# Side-chain swaps in a minibinder against GreA

The target was the transcription elongation factor GreA from Synergistota.

Target sequence: MSMQRTQHDDVILMTKEGYQKLRAELIKLRSDGRSEISKQLEEARSFGDLSENAEYHAAKEAQAKLEARIQFLESQLSKAKIIDNDQIDTSQVTLGTKVTLKDLDLNKEFTYVIVNSEETDPNNHRISVSSPVGQAIIGKAVGDEVIARAPRGIRRLKILRIEI

Starting minibinder sequence: MSREERQRKLMEELKRRARELEESGELDPDEVIELFDYYLDYMDEEGRKEAAEMYKEAMARARRRQEERRRRQ

Structure prediction before any mutation:
């Protein structure tokens, strides 16, 4: 079908772990987050009839941030498509692949999992596809040498392995 | 934890580790590169810009110490 309204702008590929993490955050914000904001607003109103106090304005600002985050997560999850590991083609770096790289300047190896920006996790070596390294290696194959351009400078990298 | 909190924590950790690296005596340029590249991979664009400025200062100091070591030997 040549006309697909869900082209890459309308579908967000993510890992299962990433989806579960975002969903858990959304649930917590909808419950605990909203309850805390309601409490802050009620406490701020108790300081007087007029809404000129700093506590009230701070609570309203926090409410706006909370609701914006909730709306963002609802949008992300409604567009989410979980990557099927059984169908990942490891001939190229794609979202969800585990990529071993060699830094050609430092002569050291690093392994990352490529994920969406909301799924980054330093503890599990999950880097964003939008990061300088992620952008340089997406779509590349084992043996390719790439240049990642970051504000600190360039990094010369070689792709050693692509796996699930 | 929110994205903003995570980014702030990453910057705080980078600052702490950079200070520890400089206080350790030898300030090896390769160690500076490794430290900063690790955090840059997880930071957003604003964090990467701030870290890049810190990198320039740390690297300048590391290169000076390396040059002094070469002159002694």
């Amino acid at each position: 079908m040549s006309m697909q309204r869900t082209q890459h702008d309308d579908v967000i590929l993510m890992t299962k772990e990433g989806y579960q993490k975002l969903r858990a955050e959304l649930i917590k914000l909808r419950s605990d987050g909203r309850s805390e904001i309601s409490k802050q607003l009620e406490e701020a109103r108790s300081f007087g009839d007029l809404s000129e106090n700093a506590e009230y304005h701070a609570a309203k600002e926090a409410q706006a941030k909370l609701e914006a985050r909730i709306q963002f997560l609802e949008s992300q999850l409604s567009k989410a498509k979980i990557i099927d590991n059984d169908q990942i083609d490891t001939s190229q770096v794609t979202l969800g692949t585990k990529v071993t790289l060699k830094d050609l300047d430092l002569n050291k190896e690093f392994t990352y999992v490529i994920v969406n920006s909301e799924e980054t996790d330093p503890n599990n070596h999950r880097i964003s596809v939008s990061s300088p390294v992620g952008q340089a290696i997406i779509g590349k194959a084992v043996g390719d040498e790439v240049i990642a351009r970051a504000p600190r400078g360039i990094r010369r990298l070689k792709i050693l392995r692509i796996e699930i | 934890m929110s994205r903003e909190e995570r980014q702030r924590k990453l910057m705080e950790e980078l600052k702490r580790r950079a200070r520890e690296l400089e206080e350790s005596g030898e300030l090896d340029p390769d160690e500076v590169i490794e430290l900063f590249d690790y955090y840059l991979d997880y930071m957003d664009e604003e964090g990467r810009k701030e870290a890049a400025e810190m990198y320039k200062e740390a690297m300048a100091r590391a290169r000076r110490r390396q040059e002094e070591r070469r002159r002694r030997q």

All structures and effects described here were computed rather than measured, and real binding may differ.

## Around the target's prolines

The first variant, Arg48→Asp in the binder's third helix, was predicted to be deleterious. Arginine had rested against target Pro132 and Pro151, whereas with aspartate the binder could not be placed reliably. The long arginine side chain probably offered these rings a surface that a short carboxylate could not. The starting design remained the parent sequence, which only beneficial swaps would update.

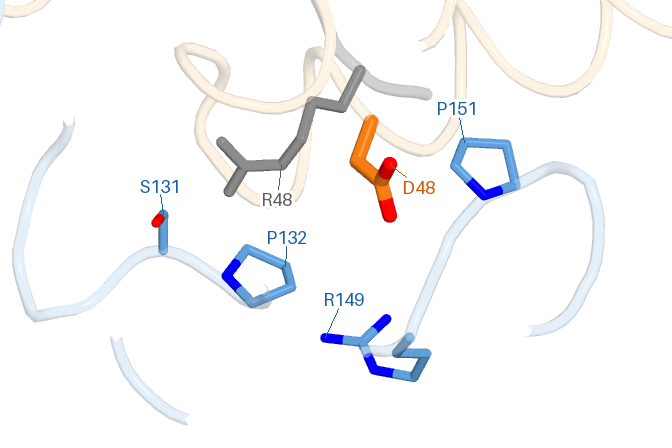
Arg48→Asp near target Pro132 and Pro151, with the old side chain gray, the new one orange and target residues blue. Here and below, any dashes link polar atoms that lie close in one sampled model; a bond that most other predictions lack is treated as absent in the text.

In the second helix, Tyr42→Trp was also predicted to be deleterious. Tyrosine had lain against target Asp121, Pro122, His125 and Ile127. Tryptophan kept Pro122 and His125 and reached target Tyr112, but gave up Asp121 and Ile127, suggesting that the larger ring fitted this surface less well.

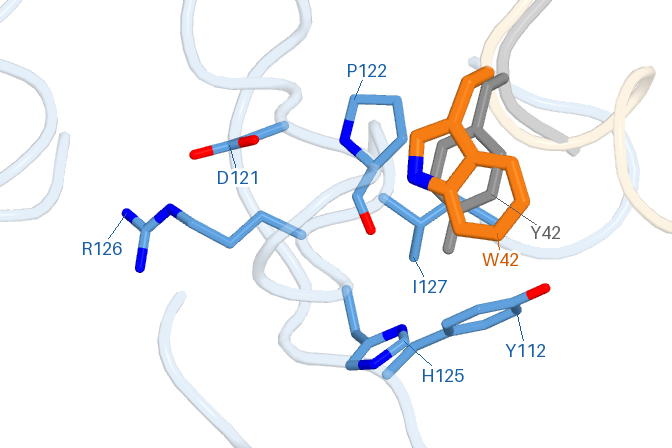
Tyr42→Trp among target Tyr112, Asp121, Pro122, His125 and Ile127.

Tyr38→Ile, one helical turn away, had a deleterious predicted effect. Tyrosine had only grazed target Pro122, yet the variant had no dependable placement. So light a contact did not explain the result.

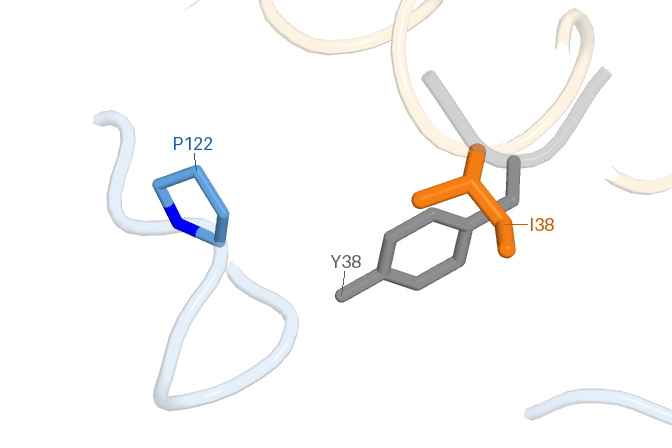
Tyr38→Ile beside target Pro122.

## The Lys108 flank and the proline loops

Glu34→Ala, in the second helix, was predicted to be beneficial. Glutamate had leaned on target Lys108 and formed a salt bridge with it, while alanine hardly reached the lysine. Elsewhere, binder Arg3 settled against target Glu118, and binder Arg6 formed a hydrogen bond to that residue's backbone. Exposed salt bridges often contribute little, so these gains, or alanine's preference for helices, may have outweighed the loss. This variant became the parent sequence.

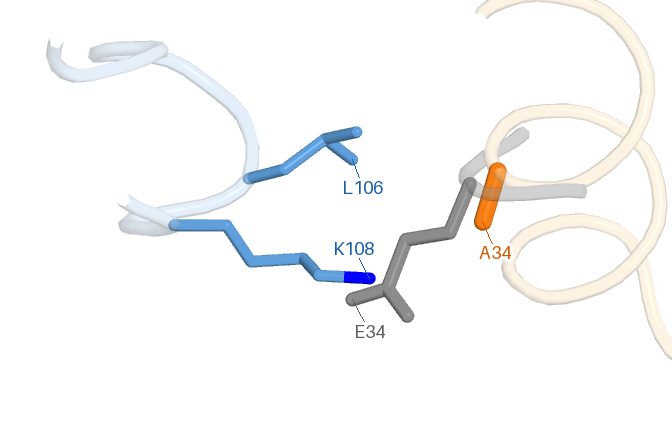
Glu34→Ala beside target Leu106 and Lys108.

The prediction for Ala52→Glu, in the third helix, was deleterious. Both side chains touched target Pro151, but the newly gained contacts of binder Arg3 and Arg6 with target Glu118 disappeared. Fitting a larger, charged group beside the proline may have shifted the binder.

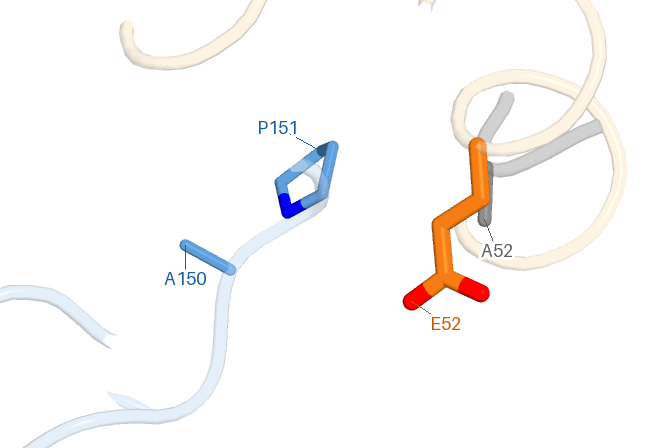
Ala52→Glu near target Ala150 and Pro151.

Tyr38→Ile, repeated with Ala34 present, was predicted to be strongly deleterious. Again a faint contact with target Pro122 gave way to an uncertain complex. The tyrosine may have mattered to the binder's own structure, which the interface contacts would not reveal.

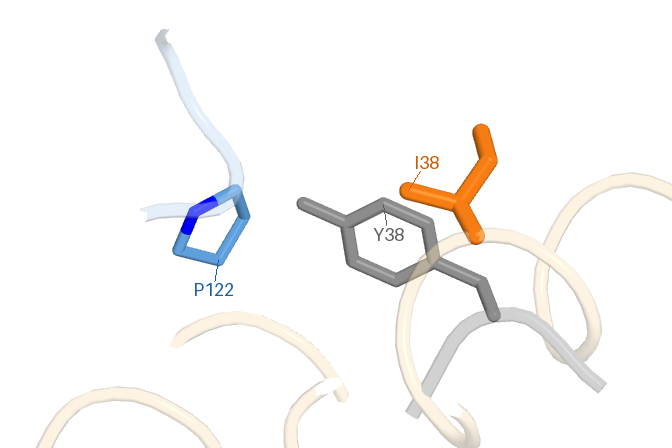
Tyr38→Ile and the target's Pro122.

## The binding face of the second helix

Asp41→Glu was predicted to be beneficial. Aspartate had pressed against target Tyr112, hydrogen-bonded to it and paired with target Arg155. Glutamate kept that salt bridge but left Tyr112, lying against target Pro132 and Val133 and forming hydrogen bonds to Ser131 and the Val133 backbone. Its extra methylene apparently carried the same charge to better partners.

Elsewhere, binder Asp30 met target Leu106, and binder Tyr38 gained a hydrogen bond to the backbone of target Pro122. Binder Tyr42 parted from target His125, and the Arg3 packing and Arg6 hydrogen bond at target Glu118 were lost. Glu41 joined Ala34 in the parent sequence.

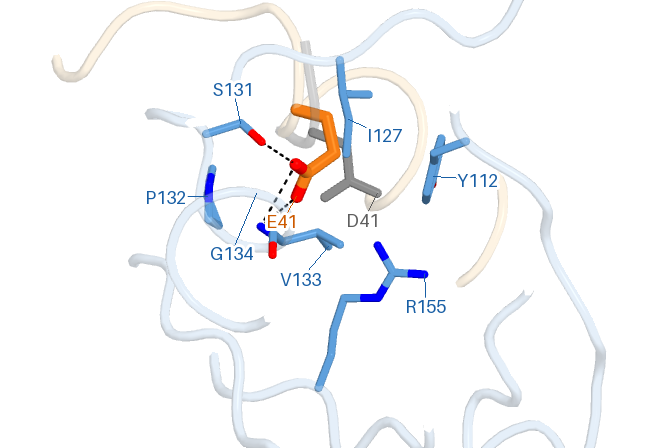
Asp41→Glu among target Tyr112, Ser131, Pro132, Val133 and Arg155.

A strongly deleterious effect was predicted for Tyr42→Arg. In the parent sequence, the ring covered target Thr120, Asp121, Pro122 and Ile127; with arginine, no credible arrangement emerged. A flexible cation seemed a poor substitute for a broad ring, even with an aspartate nearby.

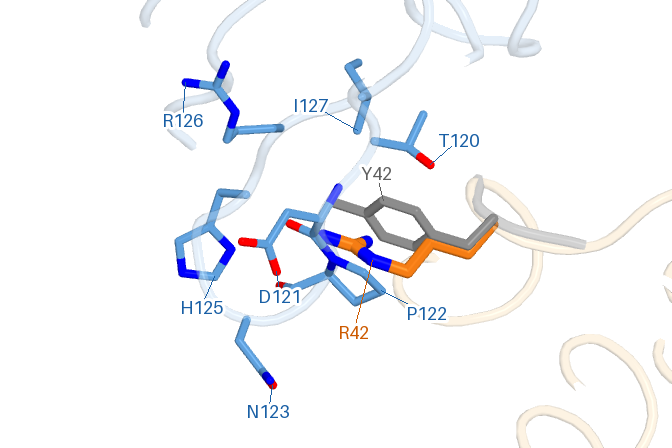
Tyr42→Arg, overlaid on the parent's pose, near target Thr120, Asp121, Pro122 and Ile127.

Tyr42→His was likewise predicted to be strongly deleterious. Histidine offered the same target patch an aromatic ring, but the binder's position became uncertain. Its smaller, more polar ring probably covered too little of the proline and isoleucine.

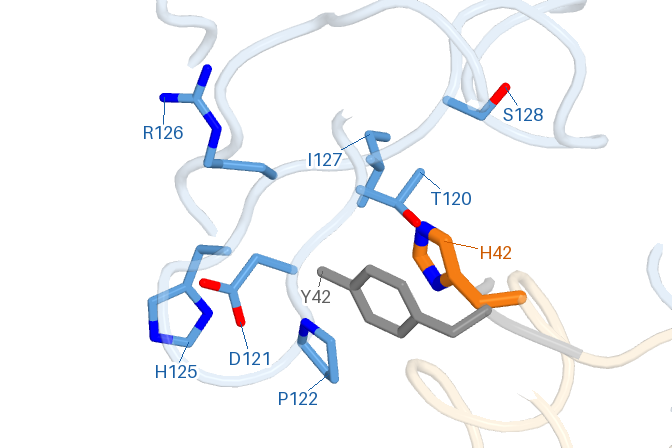
Tyr42→His near target Thr120, Asp121, Pro122 and Ile127.

For Asp37→Gly, the prediction was severely deleterious. Aspartate had formed salt bridges with target Arg152 and Arg155 and rested against the latter, despite the like charge of target Asp103 nearby. Glycine left the complex without a reliable geometry. Losing the charge pairing was a likely cause, although glycine also tends to destabilize helices.

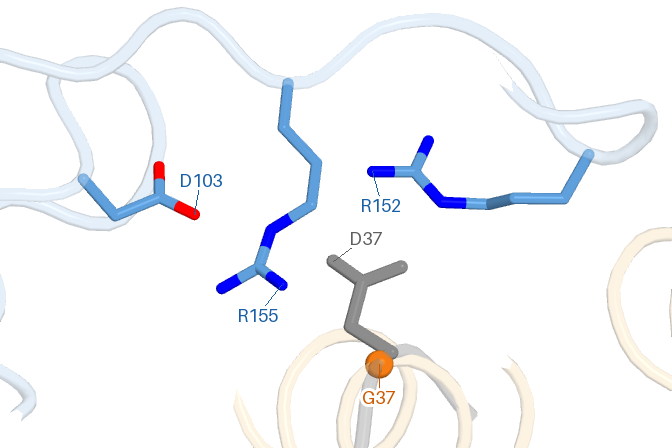
Asp37→Gly, overlaid on the parent's pose, with target Asp103, Arg152 and Arg155.

Ala34→Arg was predicted to be deleterious. Alanine had just brushed target Leu106, whereas arginine lay against target Lys108, bringing positive charges together. Binder Arg6 also approached the similarly charged target Lys21. Repulsion plausibly cost more than the added contact returned, and alanine had now fared better here than a long side chain of either charge.

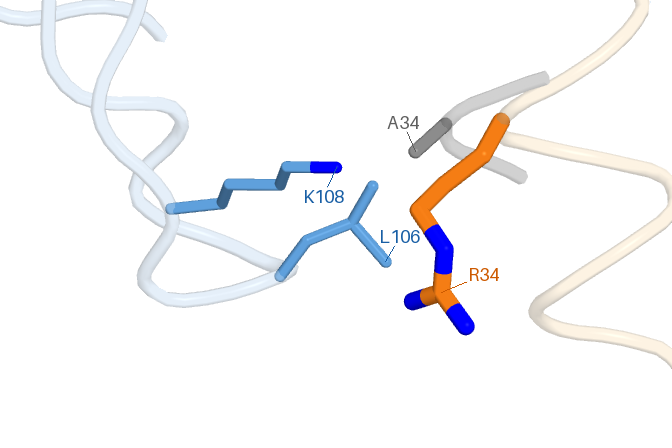
Ala34→Arg beside target Leu106 and Lys108.

The next variant, Tyr42→Ile, was predicted to be strongly deleterious. Tyrosine's fit against target Thr120, Asp121, Pro122 and Ile127 gave way to a poorly defined complex. Hydrophobicity alone appeared insufficient, perhaps because a short, branched side chain lacked the ring's reach and flat face.

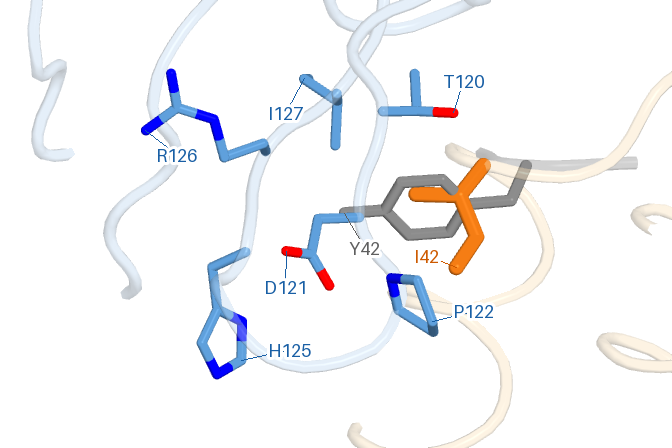
Tyr42→Ile near target Thr120, Asp121, Pro122 and Ile127.

## The Pro151 and Pro122 loops

Leu40→Phe, in the second helix, had a beneficial predicted effect. Leucine had touched target Arg152; phenylalanine instead nestled against target Pro132, Arg149, Ala150 and Pro151. Aromatic faces pair well with proline rings, which may explain the preference. Binder Phe36 also reached target Pro151, and binder Glu45 formed a salt bridge with target Arg149, while binder Asp30 left target Leu106. Phe40 was carried into the parent sequence.

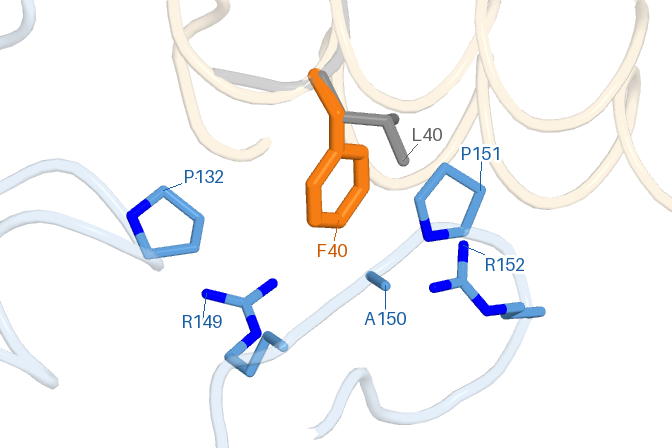
Leu40→Phe among target Pro132, Arg149, Ala150, Pro151 and Arg152.

Tyr42→His, repeated on this parent sequence, was predicted to be deleterious. Tyrosine had spanned target Thr120, Asp121, Pro122, Arg126 and Ile127, of which histidine retained only Pro122 and Ile127. The penalty was milder than before, possibly because Phe40 helped hold the binder in place, but the smaller ring still covered less of the patch.

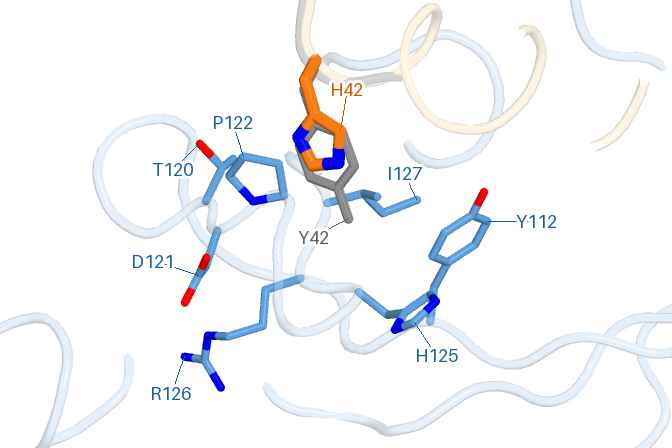
Tyr42→His with target Thr120, Asp121, Pro122, Arg126 and Ile127.

Tyr38→Asp was predicted to be severely deleterious. Tyrosine had hydrogen-bonded to the backbone of target Pro122, and the aspartate variant could not be positioned with confidence. Like isoleucine, aspartate lacked the ring and its distant hydroxyl. Because isoleucine had been deleterious before that bond appeared, the ring itself probably contributed too.

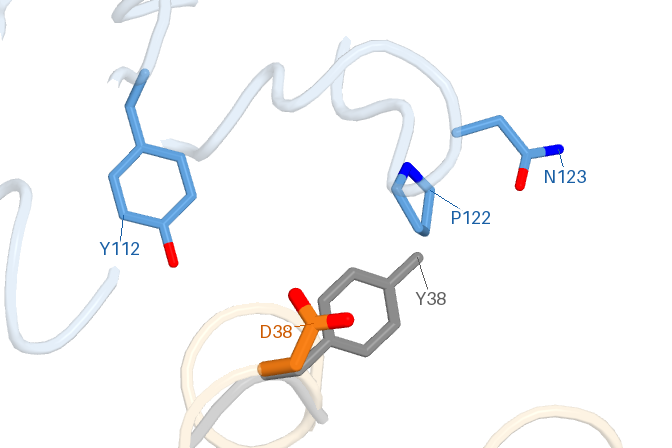
Tyr38→Asp, overlaid on the parent's pose, near target Tyr112, Pro122 and Asn123.

With Phe40 present, Tyr42→Arg was again predicted to be strongly deleterious. No trustworthy arrangement replaced the ring's contacts around target Pro122 and Ile127. The added packing elsewhere apparently could not compensate for a flexible, charged residue here.

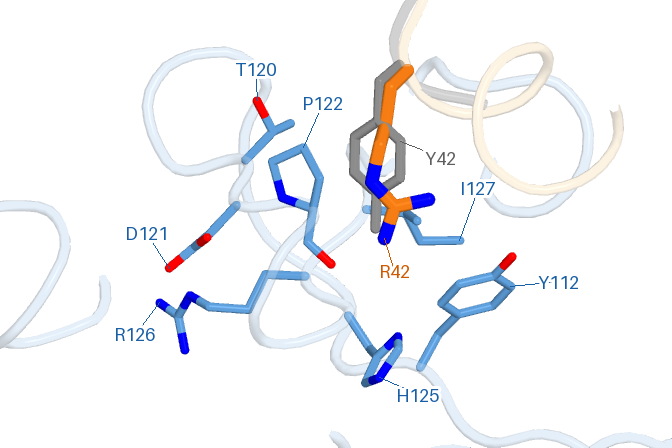
Tyr42→Arg, overlaid on the parent's pose, with target Asp121, Pro122, Arg126 and Ile127.

In the first helix, Leu10→Phe was predicted to be deleterious. Leucine had scarcely reached target Pro122, and phenylalanine made fuller contact, while binder Ile33 met target Arg152. However, binder Tyr42 lost target Thr120 and Arg126. Extra bulk beside the proline may have disturbed the tyrosine's more valuable fit.

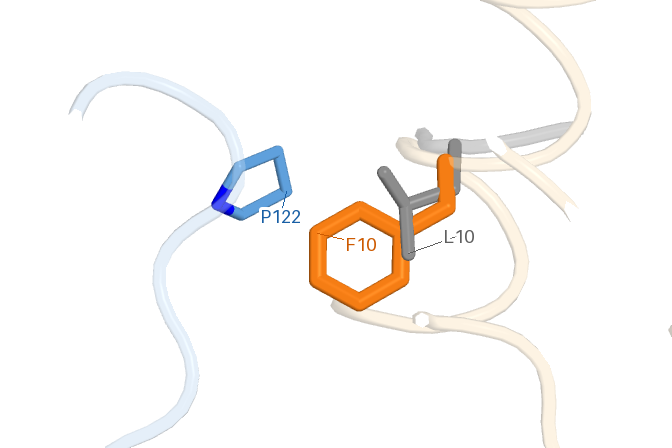
Leu10→Phe beside target Pro122.

## The interface as a whole

The best design carried Glu34→Ala + Leu40→Phe + Asp41→Glu. Together these swaps were predicted to be strongly beneficial relative to the start, and the interface was modelled with confidence.

Final sequence: MSREERQRKLMEELKRRARELEESGELDPDEVIALFDYYFEYMDEEGRKEAAEMYKEAMARARRRQEERRRRQ

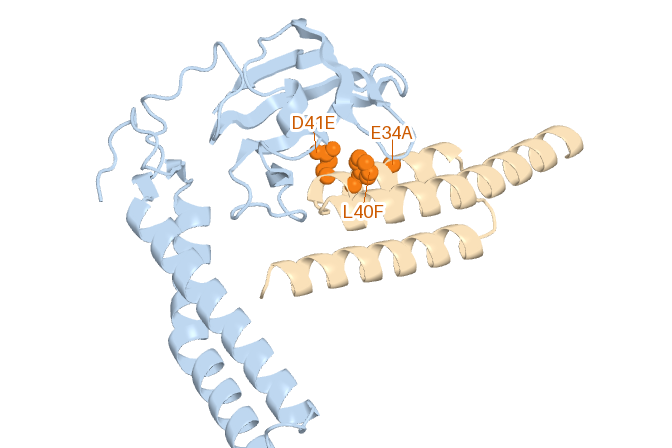
The whole final complex, with the target pale blue, the binder pale orange and the side chains from Glu34→Ala + Leu40→Phe + Asp41→Glu as orange spheres.

The predictions favored an interface carried mainly by the binder's second helix. Its aromatic residues met the target's proline-bearing surfaces: Phe40 against Pro132 and Pro151, Tyr42 across Pro122 and Ile127, and Tyr38 at the Pro122 backbone. Its acidic residues supplied polar contacts, with Asp37 pairing with target Arg152 and Arg155, and Glu41 long enough to reach target Ser131 and the Val133 backbone. Around this core, the preferred binder residues were a long arginine at position 48 and small alanines at 34 and 52.

The predictions argued against replacing either of those tyrosines, even with another aromatic residue at position 42, and against glycine at 37 or aspartate at 48. They also disfavored a long charged side chain facing target Lys108, glutamate at binder position 52, and the bulk of phenylalanine at position 10.